Side-chain requirements for an antibody Fv directed at an archaeal MoaD/ThiS family protein

The target, a MoaD/ThiS family protein from Archaea, has the sequence: MKYIINGTKNDTKKSIKFNGTAKELLEKLGLNEQIVIIKRNGEIITELDKISDKDTVEIQKVILGG

The starting antibody Fv has the sequence: VH: EVQLVESGGGVVQPGGSLRLSCVASGFTLNDYVINWVRQAPGKGLEWVAFVLIAFDVTYYAESVRGRFTISRDDSKNTVFLQMDSLRPEDTAIYYCAKAKKAEDGEYSLNNFDHWGQGTLVTVSS VL: QSALTQPASVSGSPGQSITISCTGTSSDVRYFDYVSWYRQHPGEAPKAIIFDVSKRPSGISNRFSGSKFGNTASLTISGLQAEDEADYYCAAYARGFIYLFGGGTKVTVL

A model of the two together, with the target as the first chain:
């Protein structure tokens, strides 16, 4: 599975072998699903959606405060 | 000076369509989260949708999902709200609003610190 | 019915303090640390007056203060003035990045 995390100066795509839910992926990456927006293959998903090792994932950090 | 100006409101029959514009000046839309908020006559505020342009992501209220679509023209610093299958309950003043700038390269989804003047949409037979 | 409950109206005399409540009614209370308050004068667009429960944007009088206890946020206006007569809305995120406004509170200055 290829992925990138936006919200810092990260411009490097990464790769990890993973099959599971988006919530499990976020836990593996040390991220809180409540402060991120996730795209799987260009489409917005929730923490309950499944991700396979063939997917491309983009993660955008957001904040709820100002 | 930061400004947002809505336009494109008008009178339309049920089942009709309208396209609203939100033109920004004094800031680049791509750096912020932009919201659409509406207010029916004599009623409270209702959040309609937001767009995070830099990530190409949109979220919609349940009441409009599948009928309303956000698009943009970056060369004109403009966000659009395409409203299809309009219903009388969509009658409202429509505002666009900018969320406050986040620090450290993150986008804030909250604290709408600048609002346009609104544009009136009337859906009536 | 809004998931954020506000009183329909609150009134006070010039110079008094008033408090407007905003109560969350769902399991999404954990987003209540980011409650915002907006003021709307008749015929005008809303204006942000409080964010993150208690912080004031630049240019907002320190007569406006915010607090939270449990799943109820409060906006307090001290030294009530005629210009404070307006509608006031709380707002917070629910799960799924859905933004909720309270039903609004009309403040009347007697």
């Amino acid at each position: 599975m290829k992925y990138i995390i936006n919200g810092t100066k990260n411009d490097t795509k990464k790769s990890i072998k993973f099959n599971g839910t988006a919530k499990e992926l976020l836990e593996k990456l040390g991220l809180n699903e409540q402060i991120v927006i996730i795209k799987r293959n260009g489409e917005i998903i929730t923490e309950l959606d499944k991700i396979s090792d063939k997917d491309t994932v983009e993660i955008q950090k957001v904040i709820l405060g100002g | 000076e930061v400004q947002l100006v809505e336009s494109g409101g008008g009178v339309v029959q049920p089942g009709g369509s309208l396209r609203l514009s939100c033109v920004a000046s004094g800031f680049t839309l791509n750096d912020y989260v932009i919201n659409w908020v509406r207010q029916a006559p004599g009623k409270g505020l209702e959040w309609v949708a937001f767009v995070l342009i830099a990530f190409d992501v949109t979220y919609y209220a349940e009441s409009v999902r599948g009928r309303f679509t956000i698009s943009r023209d970056d060369s004109k610093n403009t966000v659009f709200l395409q409203m299809d299958s309009l219903r009388p309950e969509d009658t409202a003043i429509y505002y666009c609003a900018k969320a406050k700038k986040a620090e450290d390269g993150e986008y804030s989804l909250n604290n709408f610190d600048h609002w346009g003047q609104g544009t009136l949409v009337t859906v009536s037979s | 019915q809004s998931a954020l409950t506000q009183p329909a109206s609150v009134s006070g005399s010039p110079g008094q303090s008033i408090t407007i409540s905003c109560t969350g009614t769902s399991s999404d209370v954990r987003y209540f640390d980011y409650v915002s308050w907006y003021r709307q004068h008749p015929g005008e667009a809303p204006k942000a007056i409080i964010f993150d429960v208690s912080k004031r944007p630049s240019g907002i009088s320190n007569r406006f203060s915010g607090s939270k206890f449990g799943n109820t946020a409060s906006l307090t206006i001290s030294g009530l003035q005629a210009e404070d007569e307006a509608d006031y809305y709380c707002a917070a995120y629910a799960r799924g990045f859905i933004y909720l406004f309270g039903g609004g509170t009309k403040v009347t200055v007697l």

Heavy- and light-chain residues carry the prefixes H: and L: and are numbered sequentially along each chain; unprefixed residues belong to the target. The site comprises a strand surface around Ile37, Lys39 and Gln60, neighbouring loops, and the C-terminal tail from Val62 to Gly66. CDR-H2 lies on the strands, CDR-H3 pairs with the tail's backbone, and the light chain meets both the end of the tail and the region around Val36. All structures, and all judgements of whether a mutation strengthens, weakens or maintains binding, come from computation rather than experiment. Each variant is made from, and compared with, the best design so far, termed the parent sequence.

The first mutation, H:L109F, replaces a CDR-H3 leucine that rests against Val62 and Leu64 and shares a backbone hydrogen bond with Ile63. Predicted binding is greatly reduced. No reliable pose emerges, possibly because the rigid, larger ring cannot fit beside the tail without disturbing the backbone pairing.

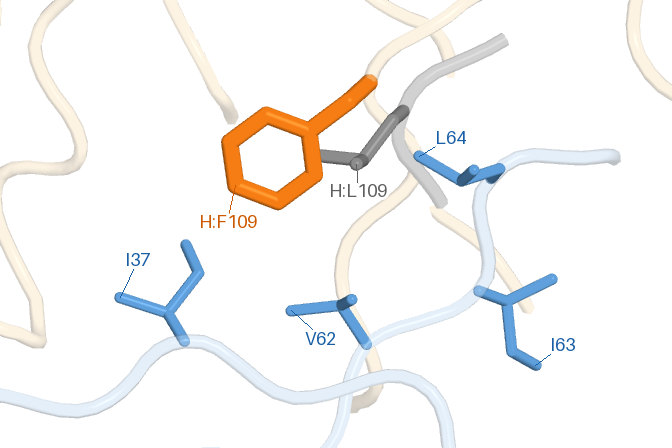
H:L109F is shown with the old side chain in gray, the new one in orange, and target residues Ile37, Val62, Ile63 and Leu64 in blue. In every panel, a dashed line is a polar contact in that particular model; the discussion ignores those that don't recur across predictions.

In the same loop, H:Y107N alters a tyrosine that lies against Gln60 while its backbone bonds to that of Ile63. The variant is far less likely to bind, by the model. It cannot be placed confidently on the target. Since asparagine offers the same backbone groups, the loss probably originates in the side chain.

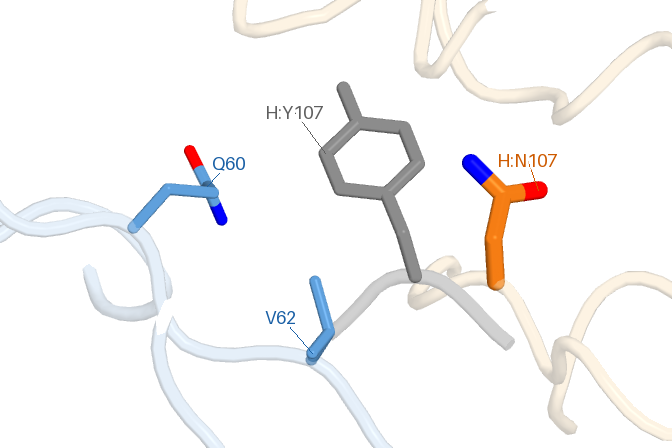
H:Y107N is overlaid on the parent's pose beside Gln60 and Val62.

H:L52N changes a CDR-H2 leucine that only grazes Ile37, Gln60 and Val62. This is predicted to be severely damaging, and no dependable complex results. Such light contacts hardly explain the effect, although the leucine may support its loop or occupy a nonpolar space unsuited to an amide.

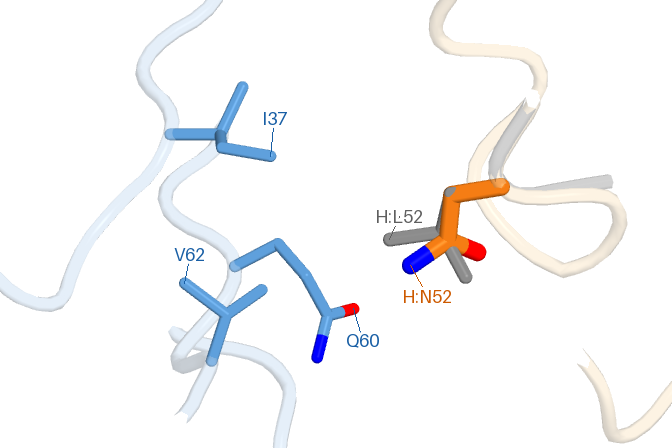
H:L52N is superimposed on the parent's pose near Ile37, Gln60 and Val62.

H:Y107F removes just the hydroxyl from the tyrosine lying on Gln60. Predicted binding is essentially unchanged, and the parent sequence is retained. Phenylalanine keeps the Gln60 contact and the backbone bond to Ile63; elsewhere, H:Lys100 gains a hydrogen bond to the Gly66 backbone and H:Ala102 leaves Ile63. The ring thus appears more important than the hydroxyl in this background.

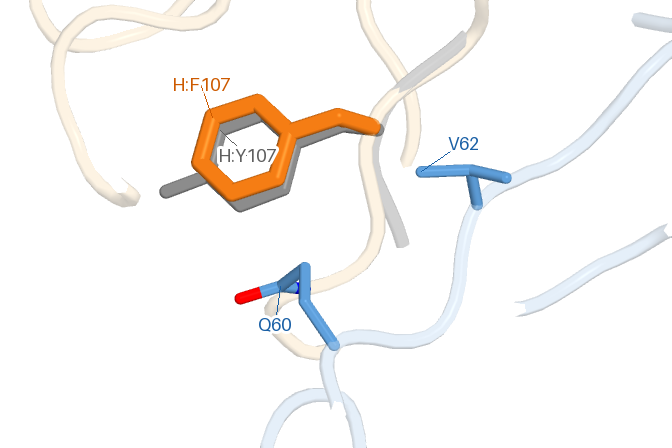
H:Y107F is shown with Gln60 and Val62.

H:Y107D exchanges the same ring over Gln60 for a short acidic side chain. The mutation is expected to hurt badly, and the pose becomes uncertain. As neutral asparagine fares similarly, the missing ring is a likelier cause than charge alone.

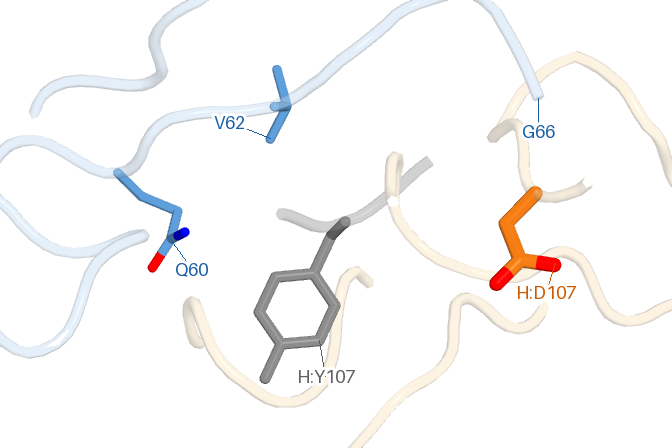
H:Y107D is laid onto the parent's pose with Gln60, Val62 and Gly66.

In CDR-H2, H:V57A shortens a valine that touches Ile37 and Ile44. Predicted binding is improved, and this variant becomes the parent sequence. Alanine still meets Ile37 but no longer reaches Ile44. A lost contact does not itself explain a gain; perhaps removing the branched side chain lets the loop settle more comfortably against the strands.

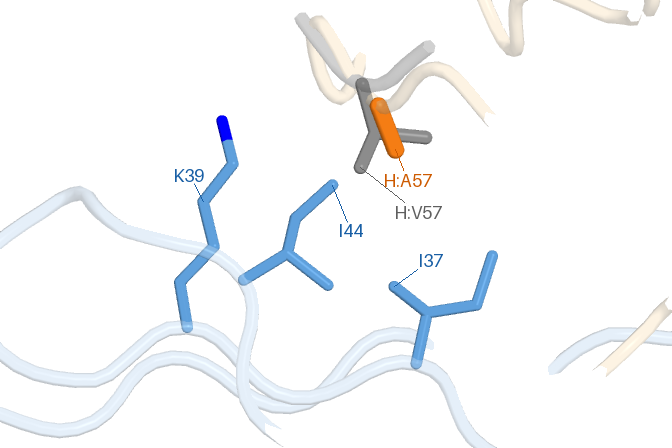
H:V57A is shown among Ile37, Lys39 and Ile44.

H:S108H replaces a CDR-H3 serine that hydrogen-bonds to the Gly65 backbone. The change is predicted to be advantageous and is carried forward. Histidine preserves that bond and also lies against Ile63, while H:Glu106 gains contact with Lys61 and H:Tyr107 pairs with the Lys61 backbone. The imidazole plausibly covers nonpolar surface better than serine and helps extend the pairing between loop and target.

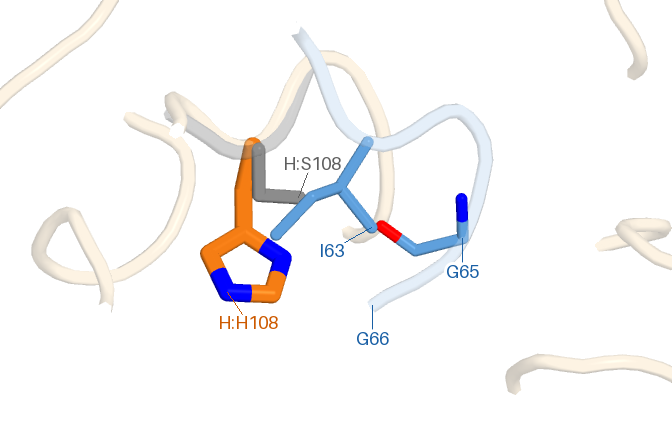
H:S108H is shown alongside Ile63, Gly65 and Gly66.

H:Y107V substitutes valine for the tyrosine that now touches Gln60 and pairs with the backbones of Lys61 and Ile63. By the model, this variant is less likely to bind. Valine contacts Val62 instead of Gln60 and keeps the bond to Ile63, but the Lys61 pairing disappears, as does a bond from H:Gly105 to Gln60. Although new contacts form elsewhere, hydrophobicity without the ring's reach seems insufficient.

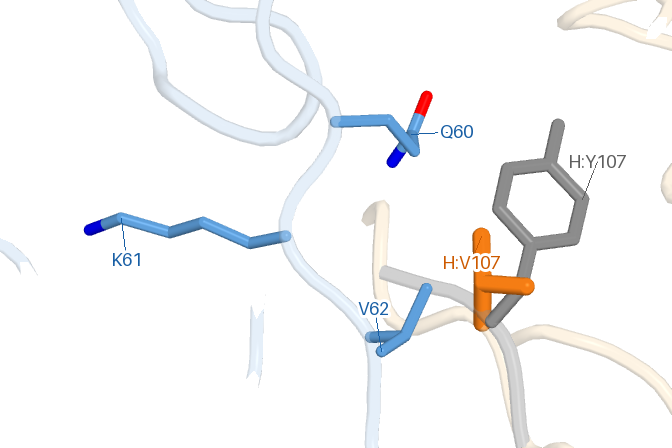
H:Y107V is shown next to Gln60, Lys61 and Val62.

In CDR-L1, L:Y34S removes a ring that sits against Leu64 and Gly65. The mutation is expected to help, and it joins the parent sequence. Serine scarcely reaches either residue, H:His108 loses its bond to Gly65, and H:Lys100 and L:Phe51 release Gly66. Meanwhile, H:Ala54 and H:Phe55 come against Thr8, to which H:Tyr107 forms a hydrogen bond. Less bulk beside the tail may allow the target to shift, bringing its Thr8 loop toward the heavy chain.

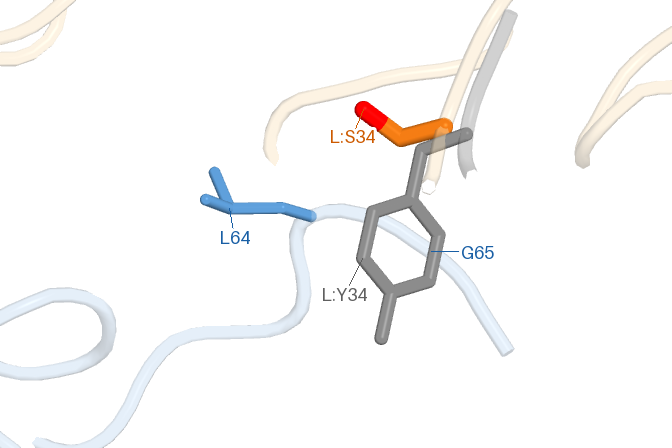
L:Y34S is shown with Leu64 and Gly65.

H:Y107V is then applied to this new parent, in which the tyrosine engages Thr8 as well as Gln60, Lys61 and Ile63. Predicted binding is sharply reduced. Valine retains only the backbone bond to Ile63, and CDR-H2 loses contacts with Thr8 and Ile44. The penalty is larger than before, plausibly because the tyrosine now supports more of the interface.

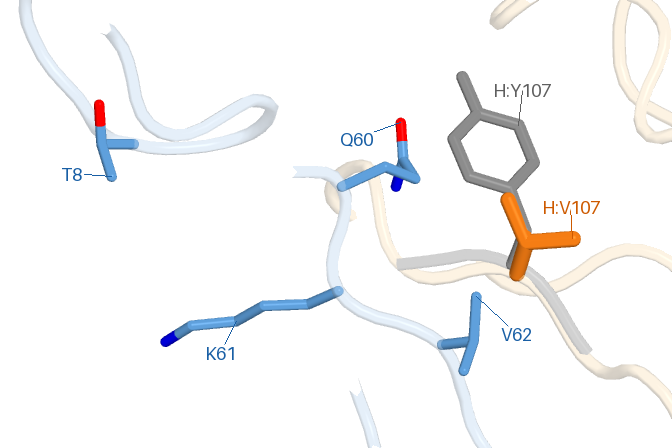
H:Y107V is shown with Thr8, Gln60, Lys61 and Val62.

H:H108S restores the original serine in place of the histidine resting on Ile63. The reversion is expected to hurt, so histidine stays. Serine recovers the hydrogen bond to Gly65, and other residues make contact with Gly65 and Gly66, but this position no longer covers Ile63. That coverage appears to be worth more than additional contact with the terminal glycines.

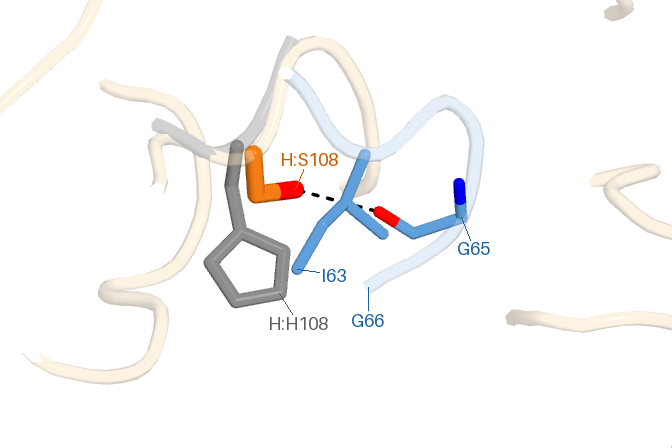
H:H108S is shown beside Ile63, Gly65 and Gly66.

In CDR-L3, L:F97Q replaces a phenylalanine surrounded by Gln34, Val36, Ile37, Val62 and Leu64. The model rates this variant much less likely to bind. Glutamine makes a hydrogen bond to the Val36 backbone but forfeits the ring's packing, and heavy-chain contacts with Thr8 are also lost. A polar bond seems poor compensation for uncovering this largely aliphatic patch.

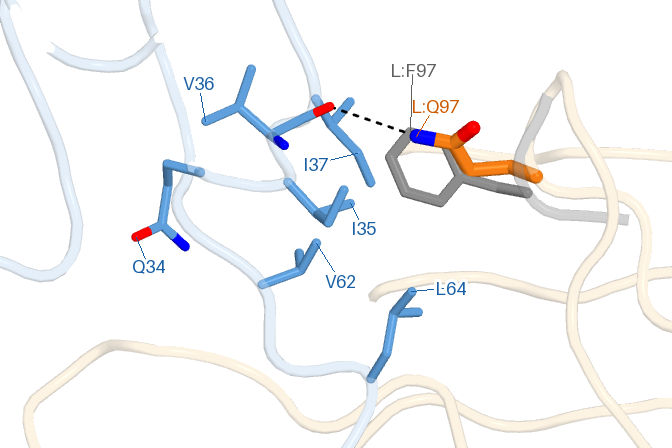
L:F97Q is shown amid Gln34, Ile35, Val36, Ile37, Val62 and Leu64.

H:G105D adds an acidic side chain to a CDR-H3 glycine whose backbone bonds to Gln60. Predicted binding is reduced. The bond persists, and L:Arg30 and L:Phe97 gain contact with Ile35, but H:Ala54 and H:Phe55 leave Thr8 and H:Tyr107 loses its hydrogen bond there. Aspartate may crowd the Thr8 loop or restrict a turn that glycine adopts easily.

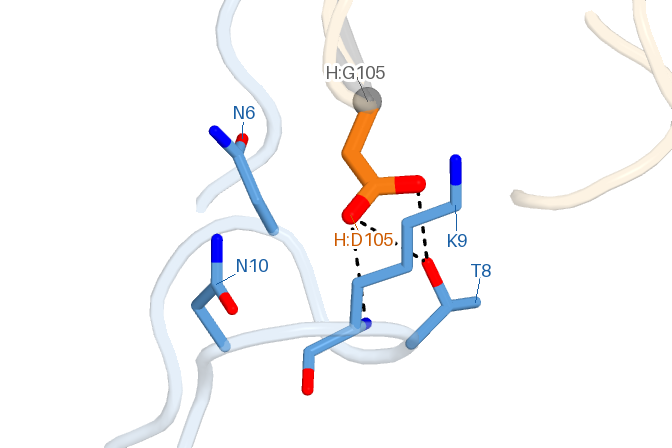
H:G105D is shown near Asn6, Thr8, Lys9 and Asn10.

H:Y59G removes a CDR-H2 side chain that spans Ile37 and Ile44. This is predicted to be highly damaging. Glycine only brushes Ile44, H:Ala57 loses Ile37, and H:Ala54 and H:Phe55 lose Thr8. L:Arg30 acquires a salt bridge to Glu33 but also approaches the like-charged Lys23. The tyrosine probably both shields the isoleucines and steadies the loop, neither of which a flexible glycine can do.

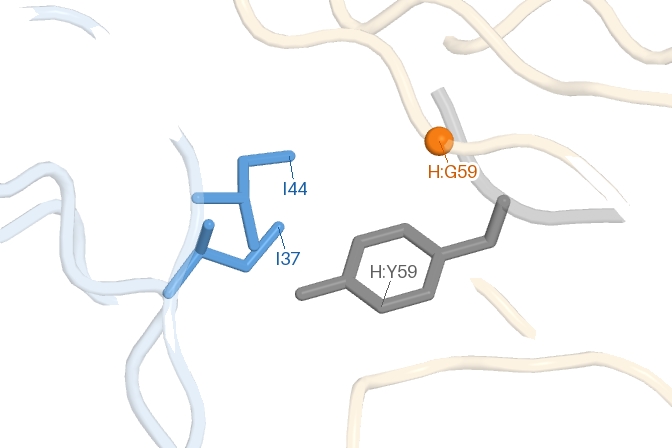
H:Y59G is shown with Ile37 and Ile44.

H:N110Q lengthens a CDR-H3 asparagine that hydrogen-bonds to the Leu64 backbone. The resulting Fv is less likely to bind, by the model. Glutamine keeps the bond, yet L:Phe97 no longer contacts Leu64. Accommodating the extra methylene may displace the tail slightly from the light chain.

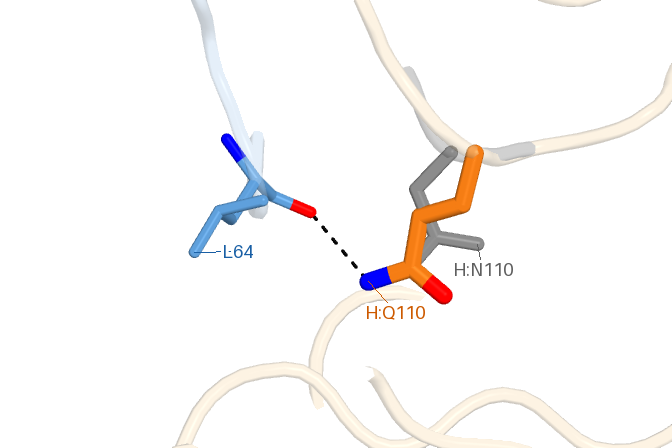
H:N110Q is shown beside Leu64.

The best design overall combines H:V57A, H:S108H and L:Y34S. Its predicted binding is greatly improved over that of the starting Fv, and its interface is modelled with confidence.

Its sequence is: VH: EVQLVESGGGVVQPGGSLRLSCVASGFTLNDYVINWVRQAPGKGLEWVAFVLIAFDATYYAESVRGRFTISRDDSKNTVFLQMDSLRPEDTAIYYCAKAKKAEDGEYHLNNFDHWGQGTLVTVSS VL: QSALTQPASVSGSPGQSITISCTGTSSDVRYFDSVSWYRQHPGEAPKAIIFDVSKRPSGISNRFSGSKFGNTASLTISGLQAEDEADYYCAAYARGFIYLFGGGTKVTVL

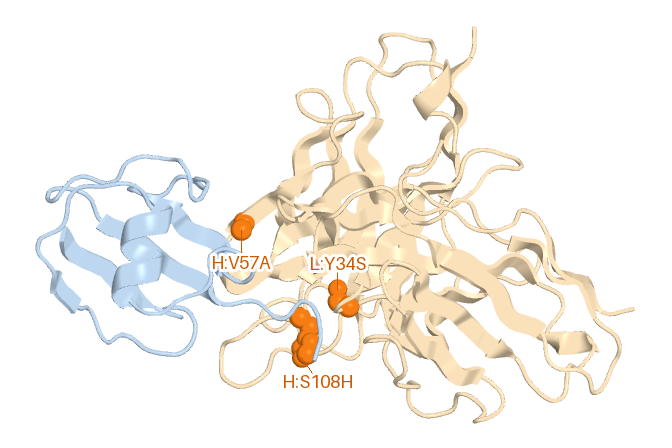
The whole final complex is shown with the target in pale blue, the binder in pale orange, and the side chains introduced by H:V57A, H:S108H and L:Y34S as orange spheres.

Taken together, the predictions favor a binder that pairs with the target backbone at Lys61 and Ile63 while covering the surrounding nonpolar surface. Along CDR-H3, they favor an aromatic ring at H:107 against Gln60, histidine at H:108 over Ile63, leucine at H:109 against Val62 and Leu64, and the short amide of asparagine at H:110. Around Ile37, they favor rings at H:59 and L:97, with a nonpolar leucine at H:52. H:Phe55 also makes broad contact with the strands, although no variant tests it.

Small side chains are preferred in the model at H:57, H:105 and L:34, the latter two apparently permitting contact with Thr8. The changes to avoid, on these predictions, are exchanging the rings at H:59, H:107 and L:97 for small or polar residues, making H:52 polar, and enlarging H:105, H:109 or H:110. Added hydrogen bonds are not expected to repay lost packing on Ile63 or on the patch around Ile37.